Biochemist: A phenylalanine sits in a loop of the CP4-6 prophage protein from Enterobacteriaceae, between a tryptophan and a glutamate close by in the chain. How does this 78-residue minibinder meet it?

The target sequence is MSDCHPVLLPEGPFSRKQAMAATTAYRNVLIEDDHGTHFLLVIRNAEGQLRWRCWNFESDAGKQLNSYLASEGILRQ

The starting binder is GKEFKSREEVFAYFRAQLSAEDFAELEKLVKIFNKDFNKLARREGLDIKSPAVQKRYLKNLAGMFELALDDILEERAQ

The two are predicted to dock like this:
């Protein structure tokens, strides 16, 4: 029926627009150190602890993000 | 994806696909990218001179260029 994972990015580098889709869907996903076309994306758990961070230009950035969204993402309601 | 052996290969690949003006826009991003890649390398304790790190740099630079190219082409389609 519907995906249990509302945002999936391509497995490689991702754009700001793609990252913003994740920050919109998940309340614990944040963009940091934003330089426009490249930036740091961060996931924290419910306690505020850093669980993951990655520059958007990493060759497997989207693969990493998709994996961490599945395990750590907190959907906005 | 395309593997690159040098920064010159990355530049040649994108230069062949773009006007001089569009390629110049990509070149403006290199200094900023280099600063952020160096921050990544320092934070992770990476040896910049190692072949593995050099390969990662070239992949990441090419990836950033692809993303920036998409922005340039989207702008011109307006």
């Amino acid at each position: 029926m519907s995906d249990c994972h509302p945002v999936l990015l391509p497995e490689g580098p991702f754009s700001r627009k793609q990252a913003m889709a994740a920050t919109t869907a998940y309340r614990n996903v944040l963009i940091e150190d934003d330089h426009g076309t490249h930036f740091l994306l961060v996931i924290r758990n419910a306690e505020g602890q850093l669980r993951w961070r990655c520059w958007n230009f990493e060759s497997d950035a989207g693969k990493q993000l998709n994996s961490y969204l599945a395990s750590e993402g907190i959907l906005r309601q | 994806g395309k593997e690159f052996k040098s920064r010159e290969e990355v530049f040649a690949y994108f230069r062949a696909q773009l006007s001089a003006e569009d390629f110049a826009e990509l070149e403006k991003l290199v200094k900023i990218f280099n600063k952020d890649f160096n921050k990544l390398a320092r934070r992770e304790g990476l040896d910049i001179k190692s072949p593995a790190v050099q390969k990662r740099y070239l992949k990441n630079l090419a990836g950033m260029f692809e993303l920036a190219l998409d922005d340039i082409l989207e702008e011109r389609a307006q």

Structural biologist: The structures and outcomes here all come from computation, with nothing measured at the bench. That phenylalanine is target F57, and binder F33 and L40 on helix 2 and N60 on helix 3 gather around it. Binder I32 and D36 meet target H38, while binder L67 covers target P13, F14 and S15.

Biochemist: What happens with F33R and R43W?

Structural biologist: The mutant comes out behind the start in the prediction. Originally, binder F33 rests against target F57, and binder R43 lies against the similarly charged target R53. The mutant cannot be placed reliably, so its contacts are unknown. Exchanging an aromatic contact for a charge may be costly, but the two mutations are not separated.

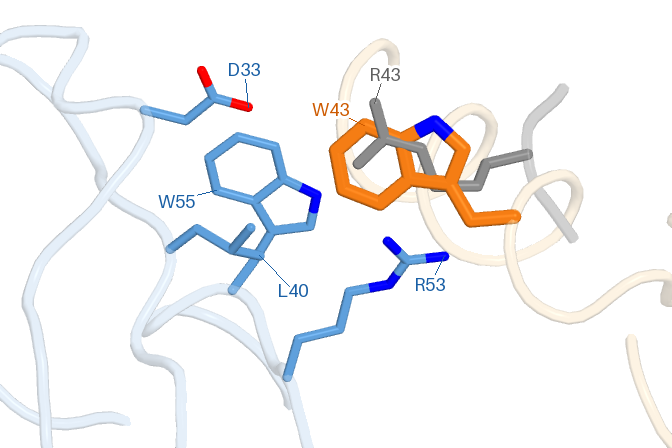
Binder R43W near target R53 and W55, with the old side chain gray, the new one orange and target residues blue. Here and below, any dashes link polar atoms that lie close in one sampled model; the text follows the consensus of the predictions, so the two can differ.

Biochemist: And A20P with R43D?

Structural biologist: That is a predicted gain, and both enter the current lead. On helix 2, aspartate replaces the like-charge pairing with a salt bridge to target R53. Binder D36 also gains a hydrogen bond to target H35, and binder N60 packs against target E58. Position 20 has no stable target contact either way, so the charge reversal is the likelier cause, though this pair cannot establish that.

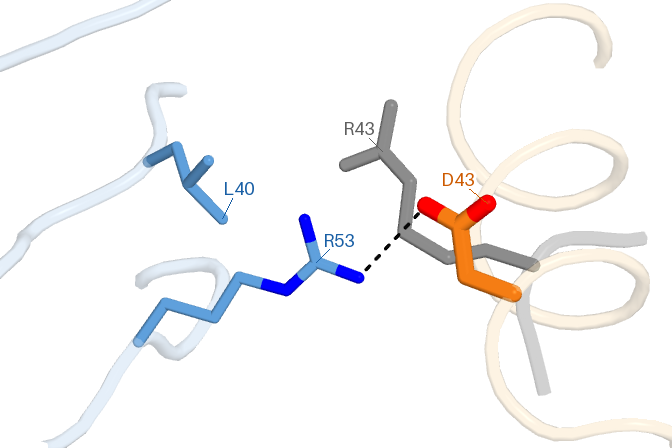
Binder R43D with target L40 and R53.

Biochemist: What about N34D together with D43R?

Structural biologist: It falls behind the current lead in the prediction. Binder position 34, on helix 2, makes no lasting contact before or after. Arginine at 43 gives up the salt bridge and again puts positive charge beside target R53.

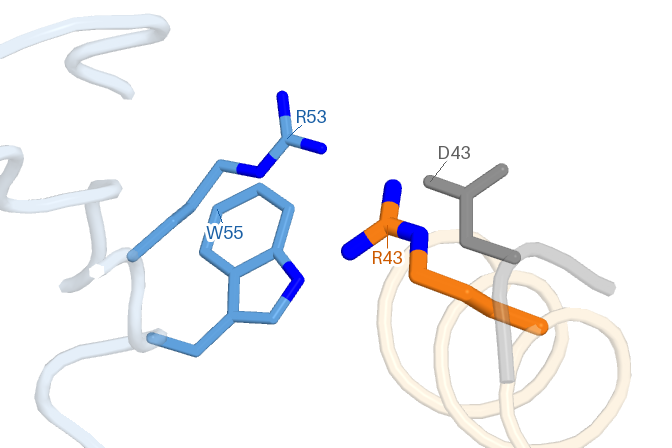
Binder D43R with target R53 and W55.

Biochemist: How does D71P fare?

Structural biologist: It gives a predicted loss. Binder D71 only grazes target T37, and proline loses even that. The salt bridge from binder D43 to target R53 also disappears. Proline lacks the backbone hydrogen a helix needs, so it may distort helix 3 and shift the wider interface.

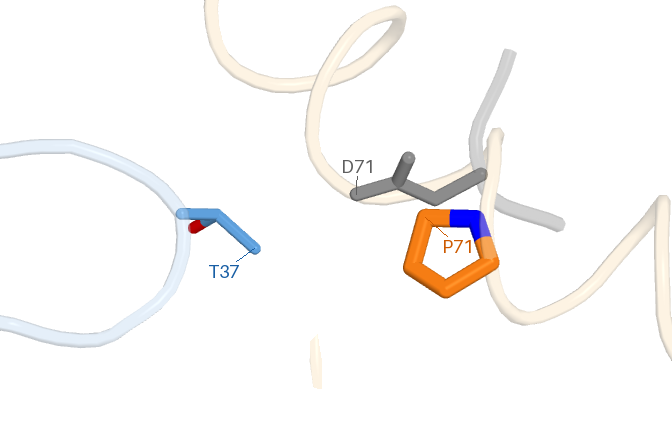
Binder D71P with target T37.

Biochemist: And D43R alone?

Structural biologist: This comes out behind in the prediction, so D43 stays. The arginine lies against target R53, but a like-charge pairing replaces the salt bridge. With nothing else mutated, this isolates a preference for aspartate over arginine, most plausibly because of charge.

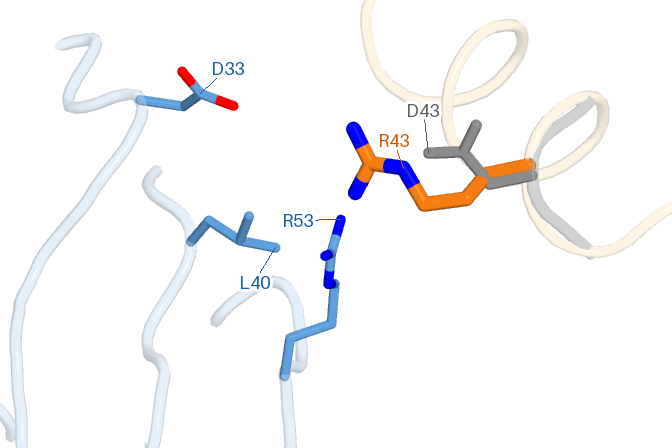
Binder D43R with target D33, L40 and R53.

Biochemist: What do E3V, E44K and G63N do together?

Structural biologist: They bring a large predicted gain, and all three join the current lead. On helix 3, binder G63 hardly reaches target P13. Asparagine packs against target P13 and F57 and hydrogen-bonds to S59 and the F57 backbone, a good use of an amide facing a loop. On helix 2, E44K removes a negative charge near target E58, though the lysine only brushes it. Binder position 3, in a loop, keeps no hold on the target. Binder K59 and N60 lose their packing against target S59 and E58, respectively. N63 looks the strongest contributor, but that is an inference.

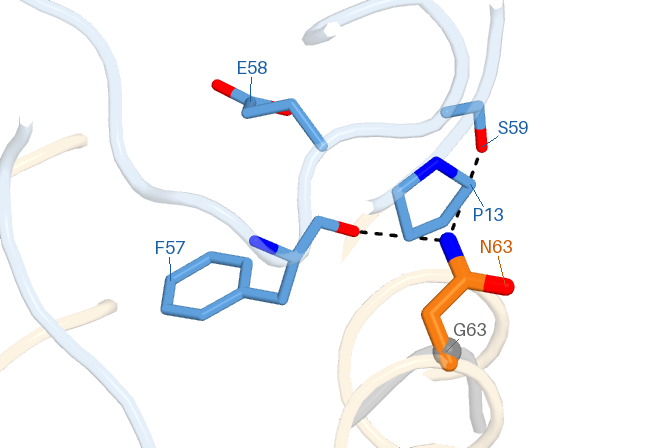
Binder G63N with target P13, F57, E58 and S59.

Biochemist: How about D36L and K59T?

Structural biologist: The pair is a predicted loss. Binder D36 hydrogen-bonds to target H35 and H38, whereas leucine cannot and keeps only the contact with target W55. Binder position 59 skims target S59 either way. Binder M64 and L67 gain packing around target F57, but binder I32 loses target H35 and binder L40 loses target W55. The new packing probably fails to repay the lost bonds.

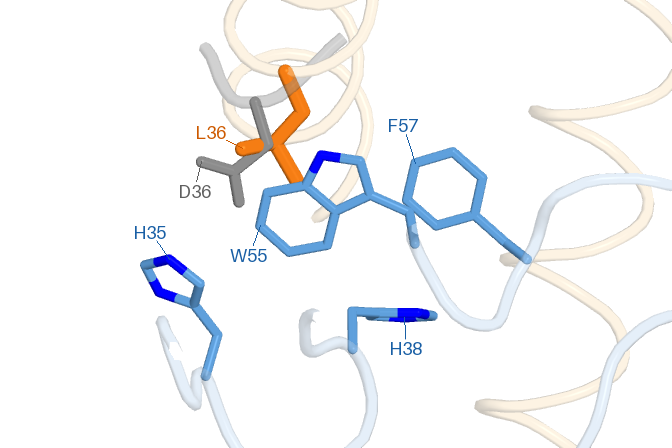
Binder D36L with target H35, H38, W55 and F57.

Biochemist: What is the result for N60I with M64H?

Structural biologist: It lands far behind in the prediction. In the current lead, binder N60 touches target F57 and hydrogen-bonds to E58, while its helix 3 neighbour M64 lies against target H38. Isoleucine cannot make that bond, and histidine is more polar and less flexible than methionine. Either could matter, but the mutant has no dependable bound structure to inspect.

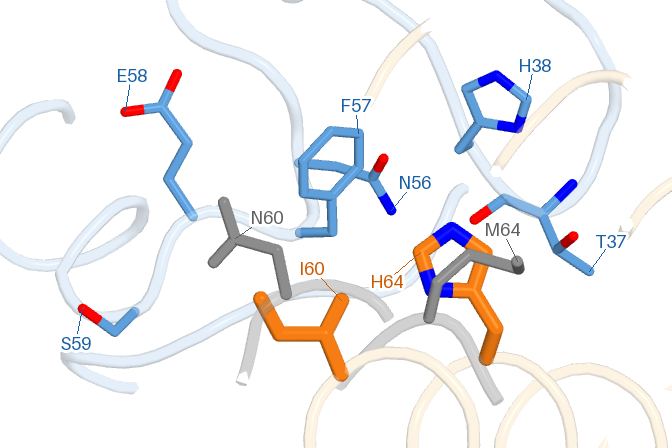
Binder N60I and M64H with target T37, H38, F57 and E58.

Biochemist: And the combination of F33I, L40I and N63S?

Structural biologist: That is a large predicted loss. All three original binder residues meet the target stretch from W55 to S59. Isoleucine branches close to the backbone, unlike phenylalanine or leucine, and serine has less reach than asparagine, so the fit may suffer in several places. The mutant's placement is too uncertain to say where.

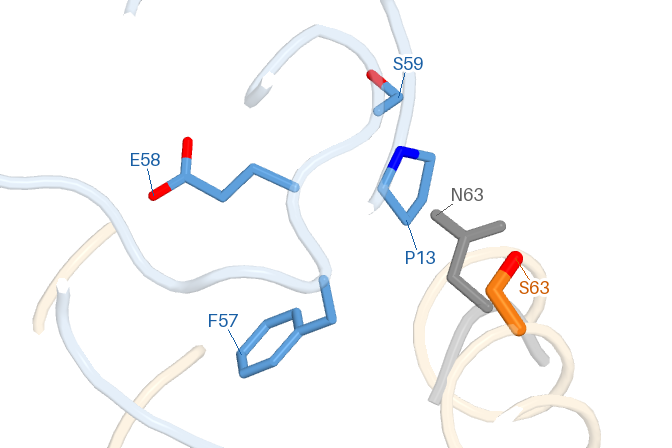
Binder N63S with target P13, F57, E58 and S59.

Biochemist: What does L26M do?

Structural biologist: The prediction is about level, and L26 stays. Neither side chain at this helix 2 position holds a contact with the target. Binder D36 loses its packing against target H38, with no evident cost.

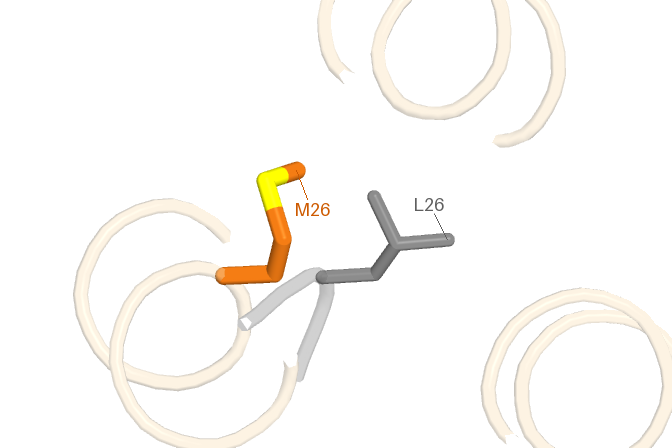
Binder L26M, with no target residue close enough to draw.

Biochemist: How does I32H compare?

Structural biologist: It roughly ties with the current lead in the prediction and is not kept. Histidine packs against target H35 and H38, as isoleucine does, and adds a hydrogen bond to H35. An extra bond need not help, perhaps because a polar group must give up water to form it.

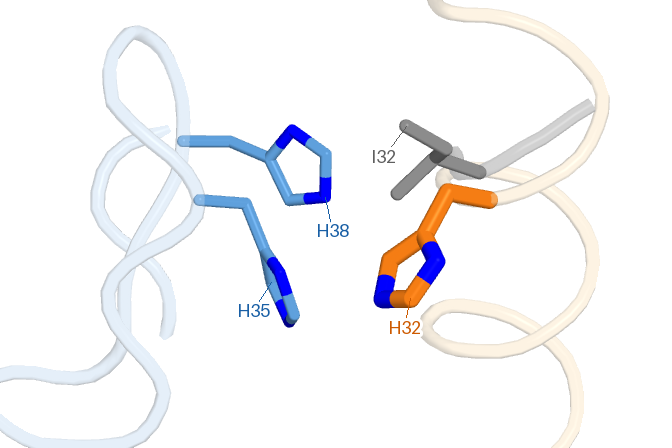
Binder I32H with target H35 and H38.

Biochemist: And L29Y?

Structural biologist: It comes out ahead in the prediction and becomes the current lead. Both leucine and tyrosine at this helix 2 position rest against target T37. The larger ring may cover that surface better, but the contacts themselves do not explain the gain.

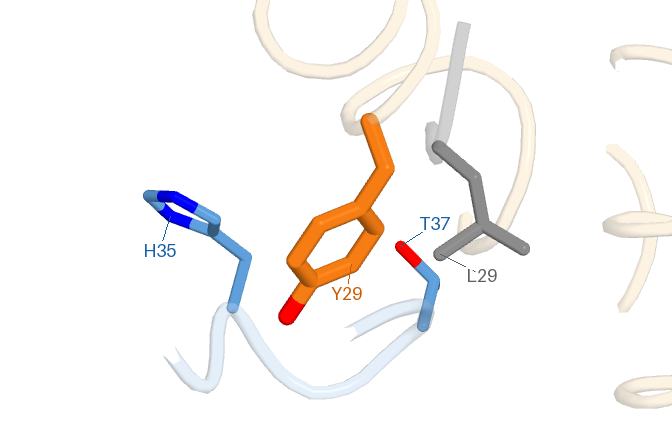
Binder L29Y with target H35 and T37.

Biochemist: What about Y29K, I32H and M64H?

Structural biologist: Together they produce a large predicted loss. Binder K29 still touches target T37 and adds a hydrogen bond to the H35 backbone. Binder H64 keeps methionine's contacts with target T37 and H38 and bonds to the T37 backbone. Binder H32 retains target H38 but loses H35. This patch seems to value nonpolar surface over the added bonds, although no single mutation can take the blame.

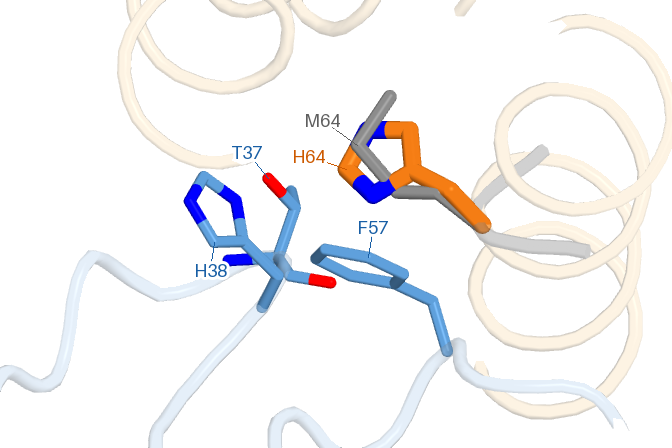
Binder M64H with target T37, H38 and F57.

Biochemist: How does I32H fare alongside D43R?

Structural biologist: The mutant comes out behind in the prediction. Histidine only skims target H35 and H38, where isoleucine packs, and arginine again trades the salt bridge for like charge near target R53. D43R is already unfavorable alone, so the histidine's share is unclear from this pair.

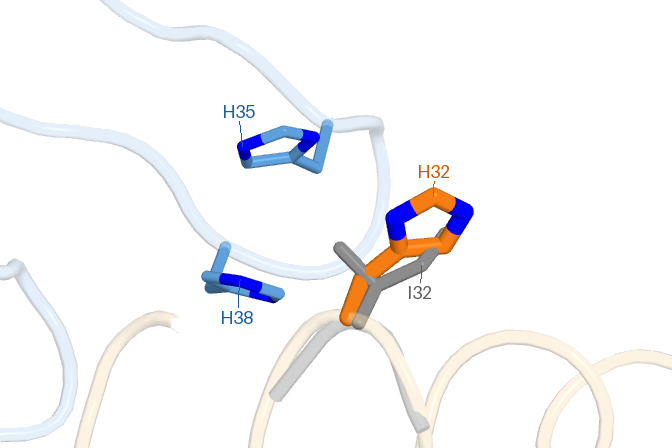
Binder I32H beside target H35 and H38.

Biochemist: What comes of I32L, N63D and L67H?

Structural biologist: They fall far behind in the prediction. In the current lead, binder I32 lies against target H35 and H38, binder N63 hydrogen-bonds to target S59 and the F57 backbone, and binder L67 covers target P13, F14 and S15. Aspartate lacks asparagine's hydrogen-bond donor and would bring negative charge near target E58, while histidine would make a nonpolar contact more polar. These are only possible reasons, since the mutant yields no trustworthy model of the complex.

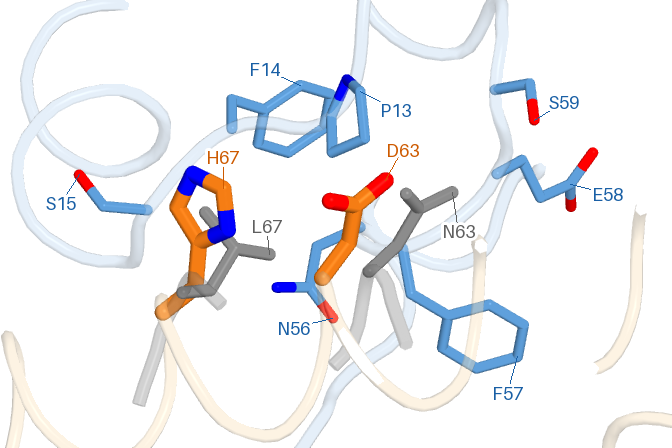
Binder L67H and N63D with target P13, F14, S15, F57, E58 and S59.

Biochemist: And I32H alone, on the current lead?

Structural biologist: This time it is a predicted loss. Isoleucine's packing against target H35 and H38 gives way to glancing contact, without the earlier hydrogen bond. The same mutation is neutral with binder L29 and unfavorable with Y29, about one helical turn away. The tyrosine may change how the histidine can sit, so tolerance in one background need not carry to another.

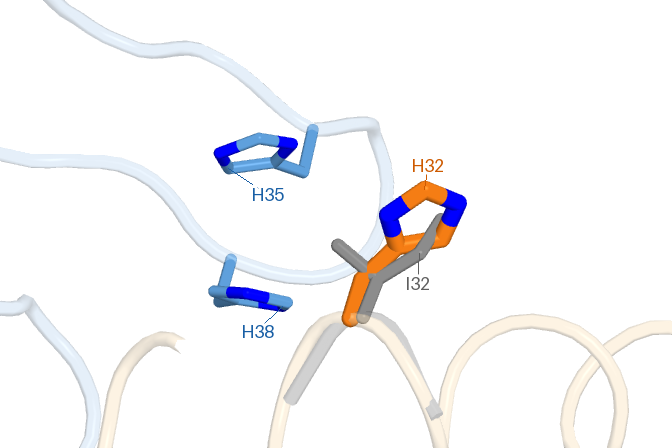
Binder I32H near target H35 and H38.

Biochemist: Which design is best overall?

Structural biologist: The one carrying E3V, A20P, L29Y, R43D, E44K and G63N. It comes out far ahead of the start in the prediction, and its interface is modelled with confidence.

Its sequence is GKVFKSREEVFAYFRAQLSPEDFAELEKYVKIFNKDFNKLARDKGLDIKSPAVQKRYLKNLANMFELALDDILEERAQ

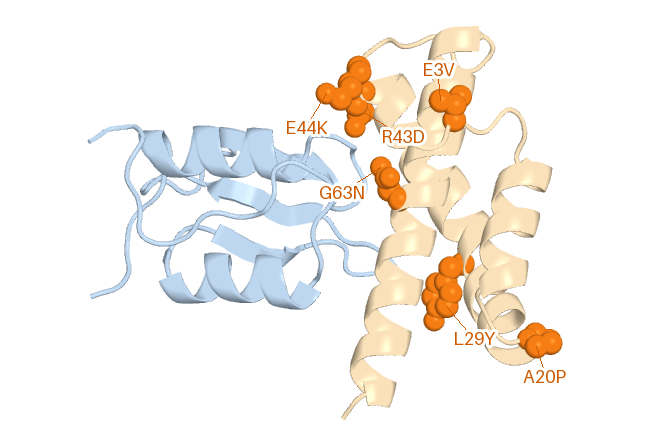
The whole final complex, with the target pale blue, the binder pale orange and side chains that differ from the start as orange spheres.

Biochemist: What does this target want from a binder?

Structural biologist: The predictions favor close packing around target W55 and F57 from binder F33, L40 and N60, with an asparagine at 63 to hydrogen-bond to the F57 loop and a leucine at 67 over target P13 to S15. The evidence for those positions comes from combined mutations, so their individual weights are uncertain. At target H35, T37 and H38, the favored arrangement is a hydrogen-bonding aspartate at binder 36 among largely nonpolar side chains: Y29, I32 and M64. Charges are mostly matched, with binder D43 against target R53, binder R56 against target E58 and binder E74 against target K17, though only the first pair is probed by mutation.

The predictions argue against arginine at binder 43, proline at 71 in helix 3, and histidine at 32 alongside Y29. They also disfavor combinations that strip the hydrogen bonds from binder 36, 60 or 63, or that put charged or polar side chains at the packing positions 29, 33, 64 and 67, even where new hydrogen bonds appear.